The target was the tail tube GTA-gp10-like protein from Sphingomonadaceae.

Target sequence: MSDVEASRSAVEDRGEFSLVLAGTAMGLRPSYEAVDAIEKALGRGAVDIARQALAAKLSMGEVAQIATECIRAWGRDADDKGAAGSNAVRVGQLIYDSPEGLHGALQTIAAMLSLVVTGGYTASGELKPSTTKTTTEKAPVDG

Starting nanobody, numbered sequentially rather than by an antibody scheme: DVQLVESGGGLVQPGGSLRLSCAASESSVRINIRAWYRQGPGEQRELVAVISFLGFPIYADSVKGRFTISRDNAKNMVYLLMSNLRPEDTAVYYCNRIVGEPWGQGTQVTVSS

Co-folded model of the target and the binder:
């Protein structure tokens, strides 16, 4: 298994979305602060942005901006200064050059934003639990 | 292992309706099923509808106004009511929690005159 495939698999095993940029799997963490920054940058609310992502109606620049804010938040949480310092122009170029391209990035972002706007994440950008056994003592927490 | 079980597919004429259902194969395990995907012949699987625990839905543009996602939290079931079906809705339909596994076998919907 290549280093990229192993890195992406490790991120996805934690339930995080990721993009492969310049051969590196970059996690996406849609914290409250990341989503707020996305809304401010795009000038509209997260529910509308999620709908537009599902409709494939986001521009390359918008996809790059969404990815950048979520990569920055992921980088701060992972203590990865490179990711935390990401900028949208460079992220957009890397998406353009990526093996999945704009279409792949858009599909990932649409799924992530669908979870954001349907209560799938905590404010810190952690994915809420989505599977429990009925025999456990704790009640499930569902978004 | 626990799998998702989709049902309700079939052959219908254009303009027809179908209601898809989804549940986990093991009643002792609750999976937060919240989405329907579809995969047409030779295509990648695409997300078509999402619903929150409280029942707030979002839809892909291609199905908005024709499809209705709903859920029964007590039964841990999710449904997709498909109306005014078109040939381009022909696909295998899958339910999911959005973040990957598990996937079921899906249920085939074929819209043909």
């Amino acid at each position: 298994m290549s280093d990229v495939e192993a890195s992406r698999s490790a991120v996805e095993d934690r339930g995080e979305f990721s993009l492969v940029l310049a051969g590196t799997a970059m996690g996406l963490r849609p914290s409250y602060e990341a989503v707020d920054a996305i809304e401010k940058a795009l000038g509209r609310g997260a529910v509308d942005i999620a709908r537009q992502a599902l409709a494939a109606k986001l521009s390359m620049g918008e996809v790059a901006q969404i990815a950048t804010e979520c990569i920055r938040a992921w980088g701060r949480d992972a203590d990865d200064k490179g990711a935390a310092g990401s900028n949208a122009v460079r992220v957009g170029q890397l998406i353009y050059d990526s093996p999945e391209g704009l279409h792949g990035a858009l599909q990932t972002i649409a799924a992530m934003l669908s979870l954001v706007v349907t209560g799938g994440y905590t404010a810190s950008g952690e994915l809420k639990p989505s599977t429990t056994k009925t025999t456990t003592e704790k009640a499930p927490v569902d978004g | 292992d626990v799998q998702l079980v989709e049902s309700g597919g079939g052959l219908v004429q254009p303009g027809g309706s179908l209601r898809l259902s989804c549940a986990a194969s093991e009643s002792s395990v609750r999976i937060n099923i919240r989405a329907w995907y579809r995969q047409g012949p030779g295509e990648q699987r695409e997300l078509v509808a999402v619903i929150s625990f409280l029942g707030f839905p979002i839809y892909a543009d291609s199905v908005k106004g024709r499809f209705t996602i709903s859920r029964d939290n007590a039964k841990n079931m999710v449904y997709l009511l498909m109306s005014n079906l078109r040939p381009e809705d022909t696909a295998v339909y899958y339910c999911n929690r959005i973040v990957g596994e598990p996937w079921g076998q899906g249920t085939q919907v074929t819209v043909s005159s």

Every structure and outcome described here came from computation, and no affinity was measured.

## Round 1

Ile31Ser/Arg34Met/Phe56Asp was strongly disfavored by the calculation relative to the starting design. In the binder's CDR1, Ile31 had grazed target Ser130 and Thr131 and Arg34 had rested on target Leu115, while Phe56 in CDR2 had met target Val47. Aspartate is a poor partner for a nonpolar valine, but the variant had no reliable binding geometry in which to check that explanation.

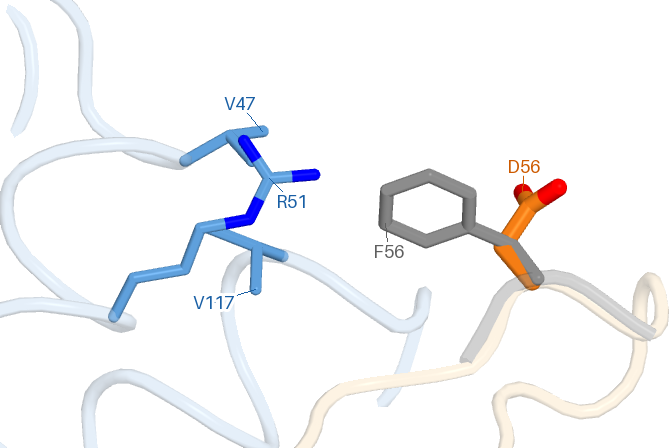
Phe56Asp is overlaid on the earlier pose, with the old side chain gray, the new one orange, and target Val47, Arg51 and Val117 blue. Here and below, any dashes link polar atoms that lie close in one sampled model; a bond that most other predictions lack is treated as absent in the text.

## Round 2

With Tyr59Arg/Arg97Tyr, predicted affinity fell sharply. Binder Tyr59 had only brushed target Leu54, whereas Arg97 in CDR3 had lain against target Ser130 and hydrogen-bonded to it. Tyrosine may have been too rigid to reproduce that contact, although the variant's placement was uncertain.

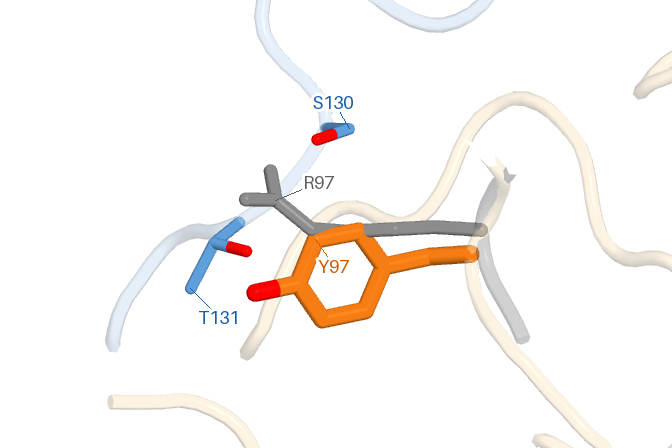
Arg97Tyr is superimposed on the earlier pose beside target Ser130 and Thr131.

## Round 3

Ser52Lys/Phe53Met/Phe56Leu was expected to hurt considerably. Within CDR2, Ser52 had sat against target Thr118 and Phe56 against target Val47, while Phe53 had no consistent partner. A long lysine might not fit where serine did, but no dependable complex emerged to show this.

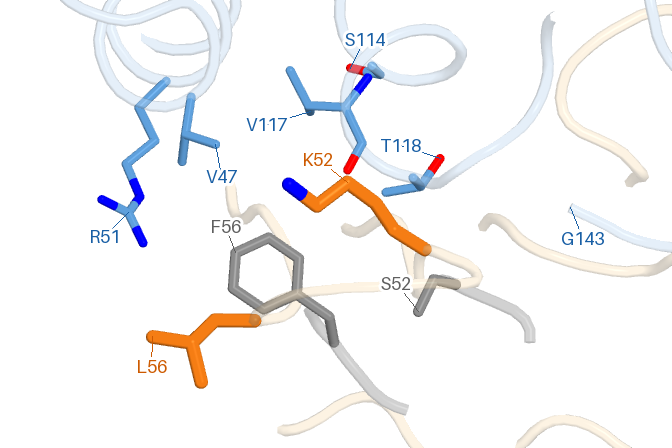
Phe56Leu and Ser52Lys are laid onto the earlier pose near target Val47, Arg51 and Thr118.

## Round 4

The modelled interaction became much weaker with Ser28Lys/Phe56Met, so the starting design remained the current lead. Binder Ser28 in CDR1 had hydrogen-bonded to target Thr134 through its backbone, which lysine could also do in principle. Methionine removed the ring that had met target Val47. The variant could not be placed confidently, leaving the cause unresolved.

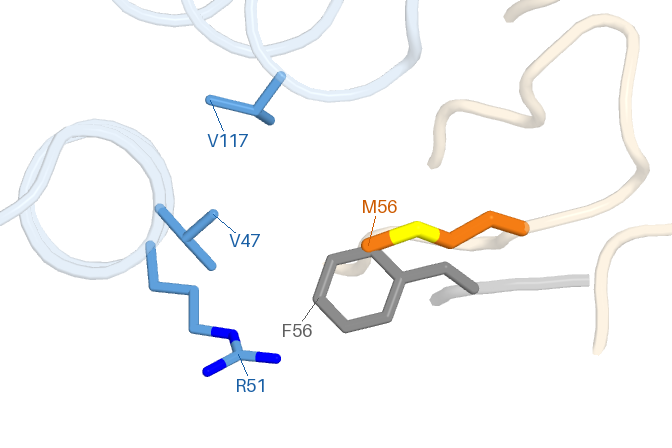
Phe56Met is shown with target Val47, Arg51 and Val117.

## Round 5

With Asn32Ile/Leu54Glu/Ile58Leu, predicted affinity rose greatly, and the variant became the current lead. Binder Ile32 kept the asparagine's packing and backbone hydrogen bond with target Ser130. Binder position 54 had no steady partner before or after.

The visible difference lay at CDR2 position 58. Isoleucine had contacted target Leu54, and leucine reached target Arg51 and Ser114 as well. Moving the side chain's branch point outward plausibly improved the fit, but none of these substitutions was tested alone.

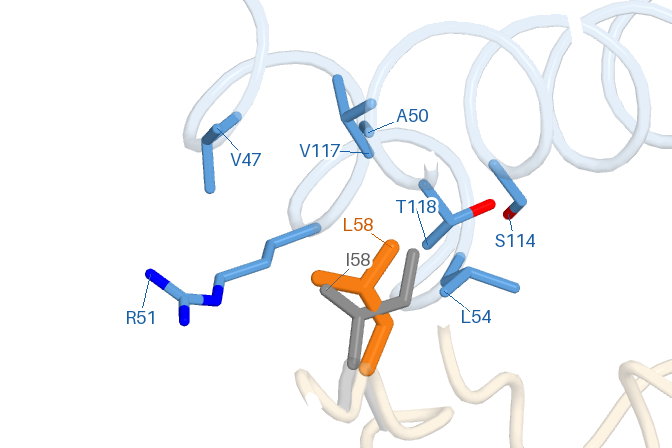
Ile58Leu is shown among target Arg51, Leu54, Ser114 and their neighbors.

## Round 6

Val99Pro/Glu101Gly was favored by the calculation and was carried forward into the current lead. In CDR3, Val99 had contacted target Phe17 and Leu127, whereas Pro99 lay along target Glu12, Gly15, Glu16 and Phe17. Binder Glu101 had lacked a stable partner, and Gly101 lightly touched target Glu12. Proline may have shaped the loop to this surface, while removing a carboxylate may have eased the approach to an acidic patch.

The binder also shifted. Its Ile32 now met target Pro129, and Arg34 gained contact with target Leu127 and a hydrogen bond to the target Lys128 backbone. In exchange, binder Ser28 and Arg30 lost backbone pairing with target Thr134 and Thr132, and binder Val29 left target Thr131.

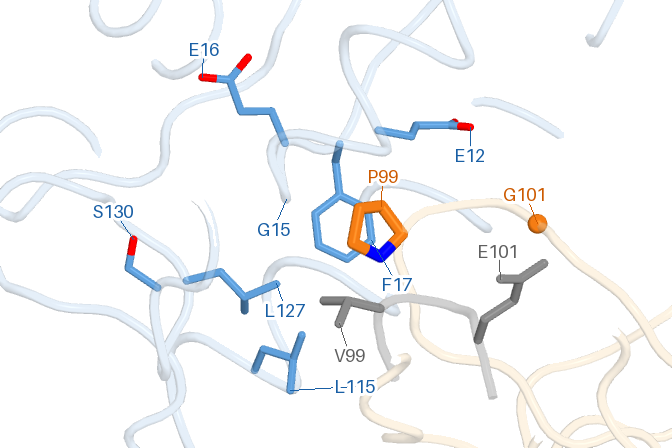
Val99Pro and Glu101Gly appear beside target Glu12, Gly15, Glu16 and Phe17.

## Round 7

Phe53Val/Pro99Gly made the modelled interaction far weaker. Binder Val53 lost the phenylalanine's contact with target Pro129, and Gly99 retained only a glancing touch on target Phe17. The binder moved, regaining backbone bonding to target Thr134 but losing Arg34's contacts with target Leu127 and Lys128. Both substitutions removed rings, so reduced packing was a likely contributor.

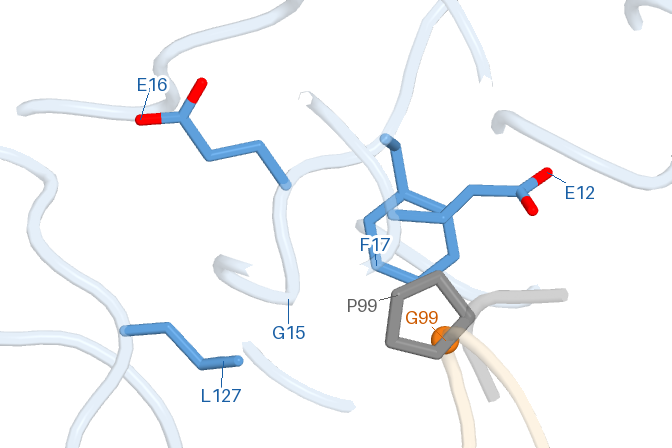
Pro99Gly is shown with target Glu12, Gly15, Glu16, Phe17 and Leu127.

## Round 8

The calculation heavily disfavored Ser52Arg/Phe53Thr/Gly100Ser. In the current lead, Ser52 had hydrogen-bonded to the backbone of target Thr118, Phe53 had covered target Pro129, and Gly100 had skimmed target Glu12. No trustworthy pose resulted, but arginine could have crowded a site suited to a small hydroxyl, and threonine offered less surface for the proline.

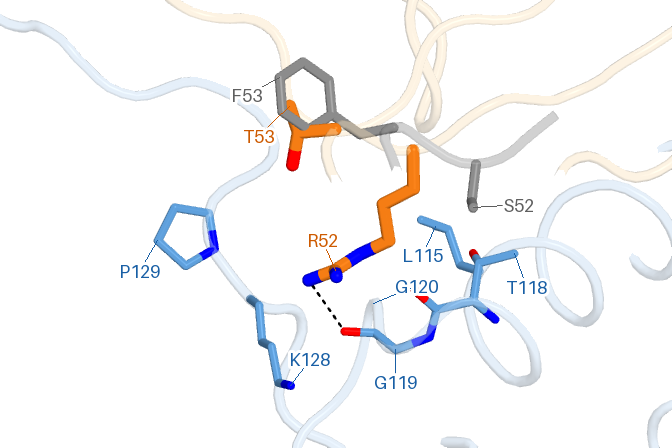
Ser52Arg and Phe53Thr appear near target Thr118, Gly119 and Pro129.

## Round 9

Predicted affinity dropped steeply with Arg34Tyr/Gly101Trp. Binder Arg34 had lain against target Leu115 and Leu127 while bonding to the target Lys128 backbone, a combination suited to a long chain with a polar tip. Tryptophan added bulk where Gly101 had just reached target Glu12. Either substitution could have interfered, and the new contacts could not be assigned reliably.

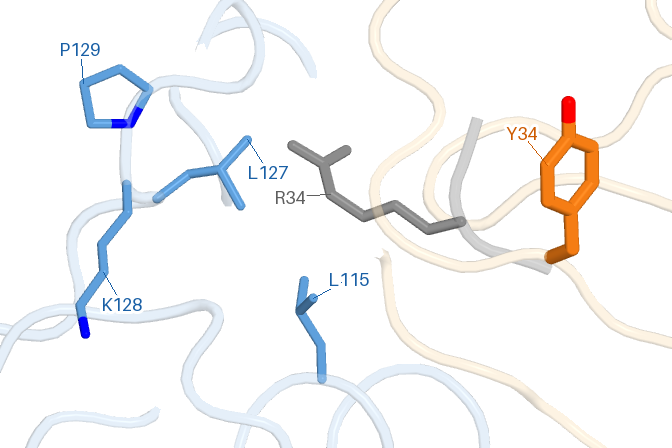
Arg34Tyr is shown with target Leu115, Leu127, Lys128 and Pro129.

## Round 10

Arg34Ser/Ser52Phe/Glu54Tyr was expected to hurt badly. It replaced the binder side chains that had hydrogen-bonded to the target backbone at Lys128 and Thr118, along with Glu54, which had grazed target Gly119 and Lys128. The resulting pose was uncertain, but serine was probably too short at position 34, and phenylalanine had no hydroxyl to offer at 52.

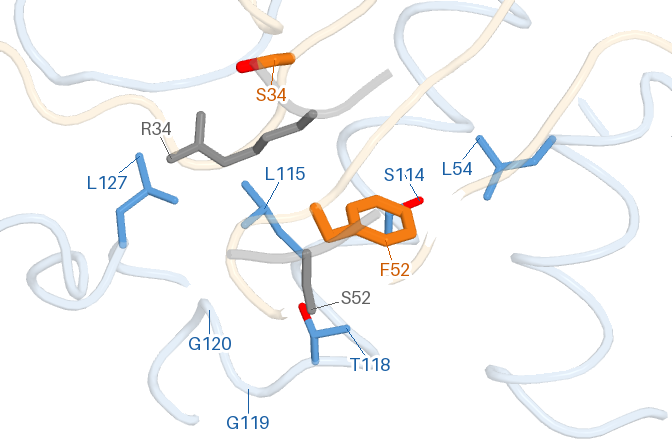
Ser52Phe and Arg34Ser appear with target Leu115, Thr118 and Leu127.

## Round 11

Arg34Ile/Phe56Asn/Pro99Trp greatly weakened the modelled interaction. Isoleucine could not supply arginine's bond to target Lys128, and asparagine removed the aromatic surface that had rested on target Thr118. Tryptophan may have been too large for proline's place beside target Gly15 and Phe17. Without a credible pose, these remained chemical inferences.

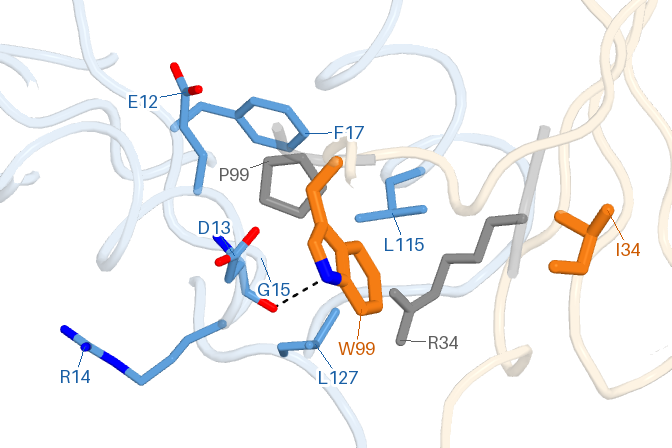
Pro99Trp and Arg34Ile are shown near target Glu12, Phe17, Leu115 and Leu127.

## Round 12

Predicted affinity fell with Arg34Asn/Phe56Tyr/Leu58Asn, though less steeply than in the preceding round. Binder Asn34 kept only a faint contact with target Leu115, while Tyr56 preserved the packing against target Thr118. Binder Asn58 hydrogen-bonded to target Ser114 and met target Thr118, but gave up target Leu54.

Elsewhere, binder Arg97 lost a salt bridge to target Asp13, and Pro99 left target Glu12. The new hydrogen bond apparently did not repay these losses.

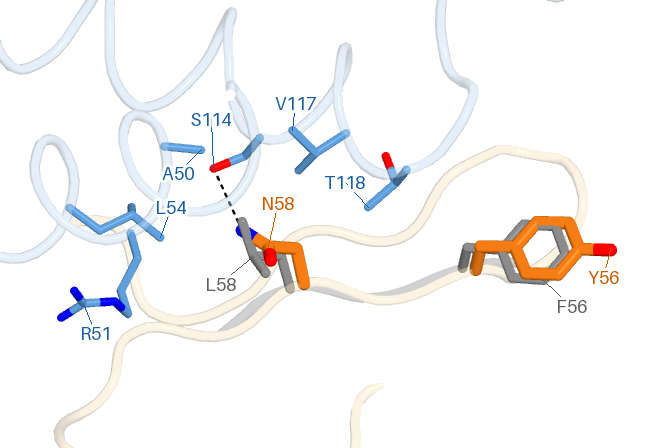
Leu58Asn and Phe56Tyr appear beside target Leu54, Ser114 and Thr118.

## Round 13

Arg34Met/Phe53Val/Pro99Lys was strongly disfavored by the calculation. Binder Lys99 looked locally well matched, forming a salt bridge with target Glu12 and a bond to the target Glu16 backbone while retaining much of proline's packing. However, Met34 had no lasting contact, and Val53 merely brushed target Ser130. The binder shifted, pulling its Ile32 from target Pro129 and its Val50 from target Ser114 and Leu115. Those losses seemed to outweigh the new charge pair.

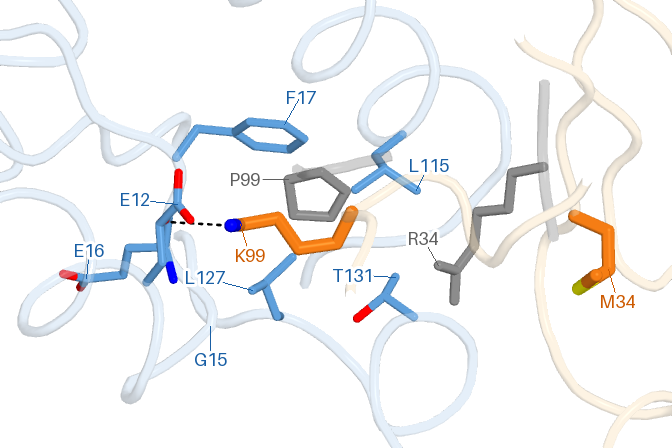
Pro99Lys and Arg34Met are shown with target Glu12, Glu16, Phe17 and Leu115.

## Round 14

The modelled interaction was much weaker after Ile32Arg/Gly100Ala. Binder Arg32 lay against target Ser130 instead of Pro129, and Ala100 lost glycine's light touch on target Glu12. In the altered pose, framework Leu47 gained a backbone hydrogen bond to target Gln107, but binder Phe53, Arg97 and Pro99 parted from target Pro129, Asp13 and Glu12, respectively. Either larger side chain might have displaced the loops.

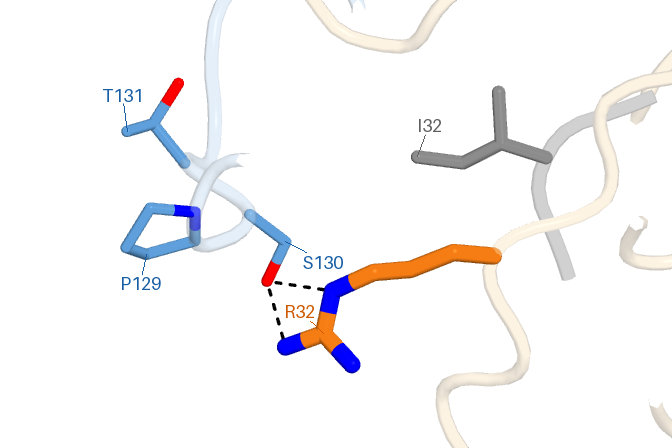
Ile32Arg appears beside target Pro129, Ser130 and Thr131.

## Round 15

Arg34Tyr/Leu58Trp/Pro99Ile brought a large fall in predicted affinity. It replaced the arginine bonded to target Lys128, enlarged the leucine fitted against target Leu54 and Ser114, and removed the proline beside target Phe17. Crowding or a changed CDR3 shape was plausible, but the complex was too uncertain to distinguish them.

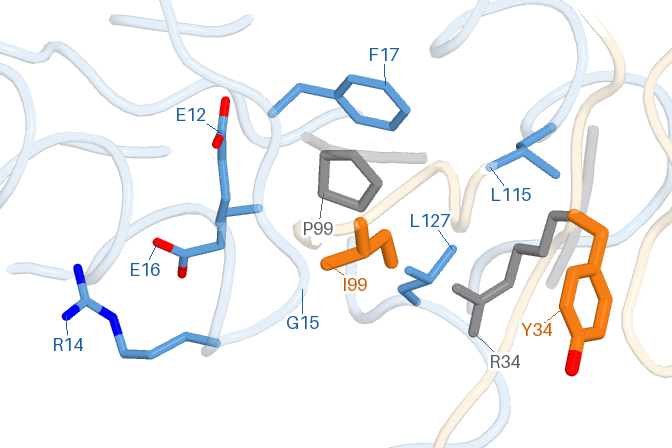
Pro99Ile and Arg34Tyr are overlaid on the earlier pose near target Glu12, Phe17, Leu115 and Leu127.

## Round 16

Phe53Ser/Pro99Gly was expected to hurt severely. Binder Ser53 no longer reached target Pro129, and Gly99 only skimmed target Phe17 and Leu115. As the binder moved, Ile32 also left target Pro129, and Arg34 lost target Leu115 and its bond to Lys128. As in round 7, shrinking positions 53 and 99 together appeared to unsettle contacts well beyond them.

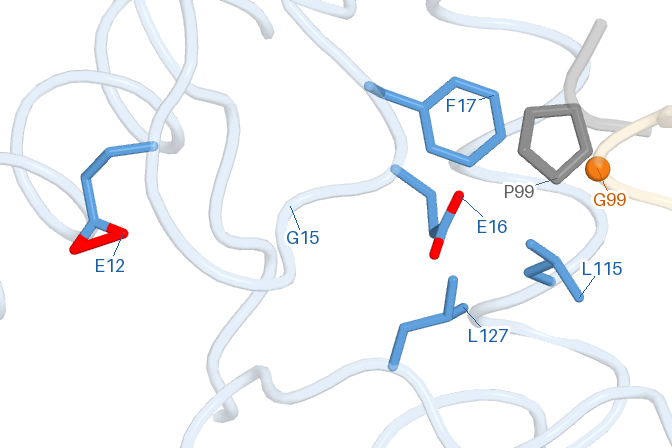
Pro99Gly is shown among target Glu12, Glu16, Phe17 and Leu115.

## Round 17

The calculation disfavored Arg34Met/Phe53Val by a wide margin. Methionine lacked arginine's donors for the target Lys128 backbone, valine lacked the ring that had covered target Pro129, and no convincing pose was found. This pair had also appeared in round 13, and its result here showed that keeping binder Pro99 did not rescue it.

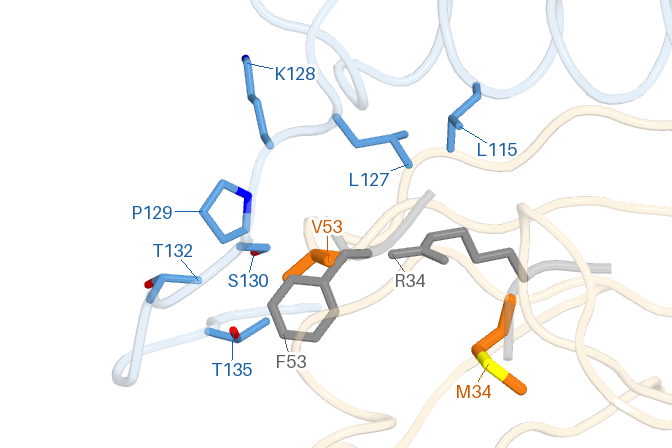
Arg34Met and Phe53Val appear with target Leu115, Leu127, Lys128 and Pro129.

## Round 18

With Arg34Met/Ile51Glu/Phe56Asn, predicted affinity fell far below that of the current lead. Besides replacing Arg34, the variant put a charge where binder Ile51 had grazed nonpolar target Leu115 and removed the ring lying on target Thr118. Each could have been costly, but the binder's position was too doubtful to tell.

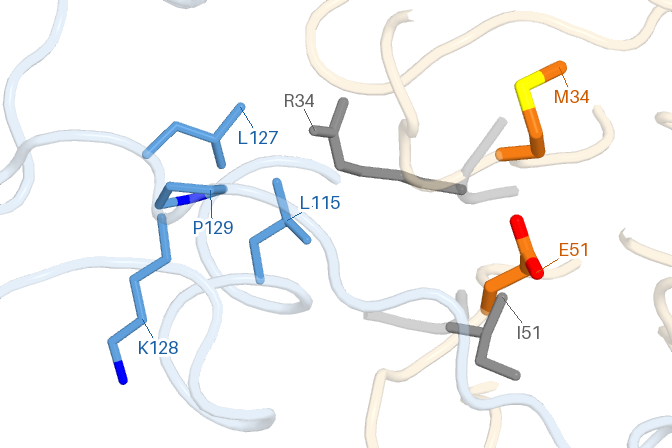
Arg34Met and Ile51Glu are shown near target Leu115, Leu127, Lys128 and Pro129.

## The resulting design

The best design overall was Asn32Ile/Leu54Glu/Ile58Leu/Val99Pro/Glu101Gly, combining rounds 5 and 6. Its interface was modelled with confidence, and its predicted affinity was far above that of the starting nanobody.

Final sequence: DVQLVESGGGLVQPGGSLRLSCAASESSVRIIIRAWYRQGPGEQRELVAVISFEGFPLYADSVKGRFTISRDNAKNMVYLLMSNLRPEDTAVYYCNRIPGGPWGQGTQVTVSS

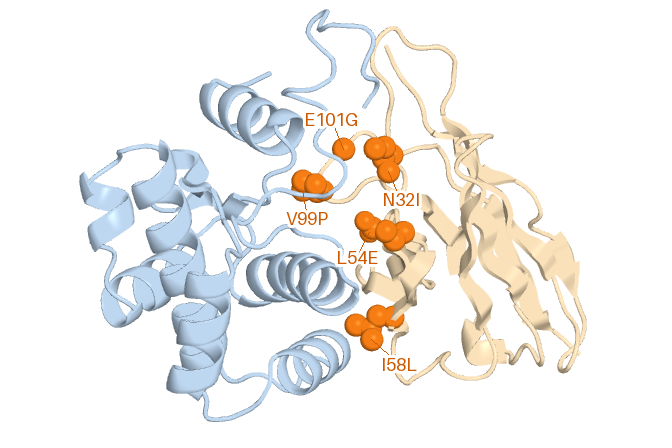
The whole final complex shows the target in pale blue and the binder in pale orange, with side chains that differ from the start as orange spheres.

## What the predictions favored

The predictions favored a binder that held the target's Leu127 to Pro129 loop with both nonpolar surface and a hydrogen bond. Binder Ile32 and Phe53 supplied hydrophobic partners for target Pro129. Binder Arg34 had the length to lie along target Leu115 and Leu127 and the donors to reach the Lys128 backbone.

Against the target's helices, the favored design used a small hydroxyl at binder position 52 and an aromatic ring at 56, both meeting target Thr118. Aliphatic binder residues Leu47, Val50, Leu58 and Ile98 covered the surface formed by target Leu54, Ala111, Ser114 and Leu115. Framework Gln44 hydrogen-bonded to target His103, while framework Lys64 lay near target Arg51, a possible repulsion that went untested.

At the acidic target stretch from Glu12 to Phe17, the calculation favored a CDR3 with positive Arg97 paired to target Asp13, compact Pro99, and glycines at 100 and 101.

The variants to avoid, by these predictions, were those that replaced binder Arg34, Phe53 or Pro99, enlarged Ser52, or removed the ring at 56. Because substitutions always came in groups, these were recurring patterns rather than isolated effects. A new salt bridge or hydrogen bond did not raise predicted affinity when the binder also lost its hold on the target's Leu127 to Pro129 loop.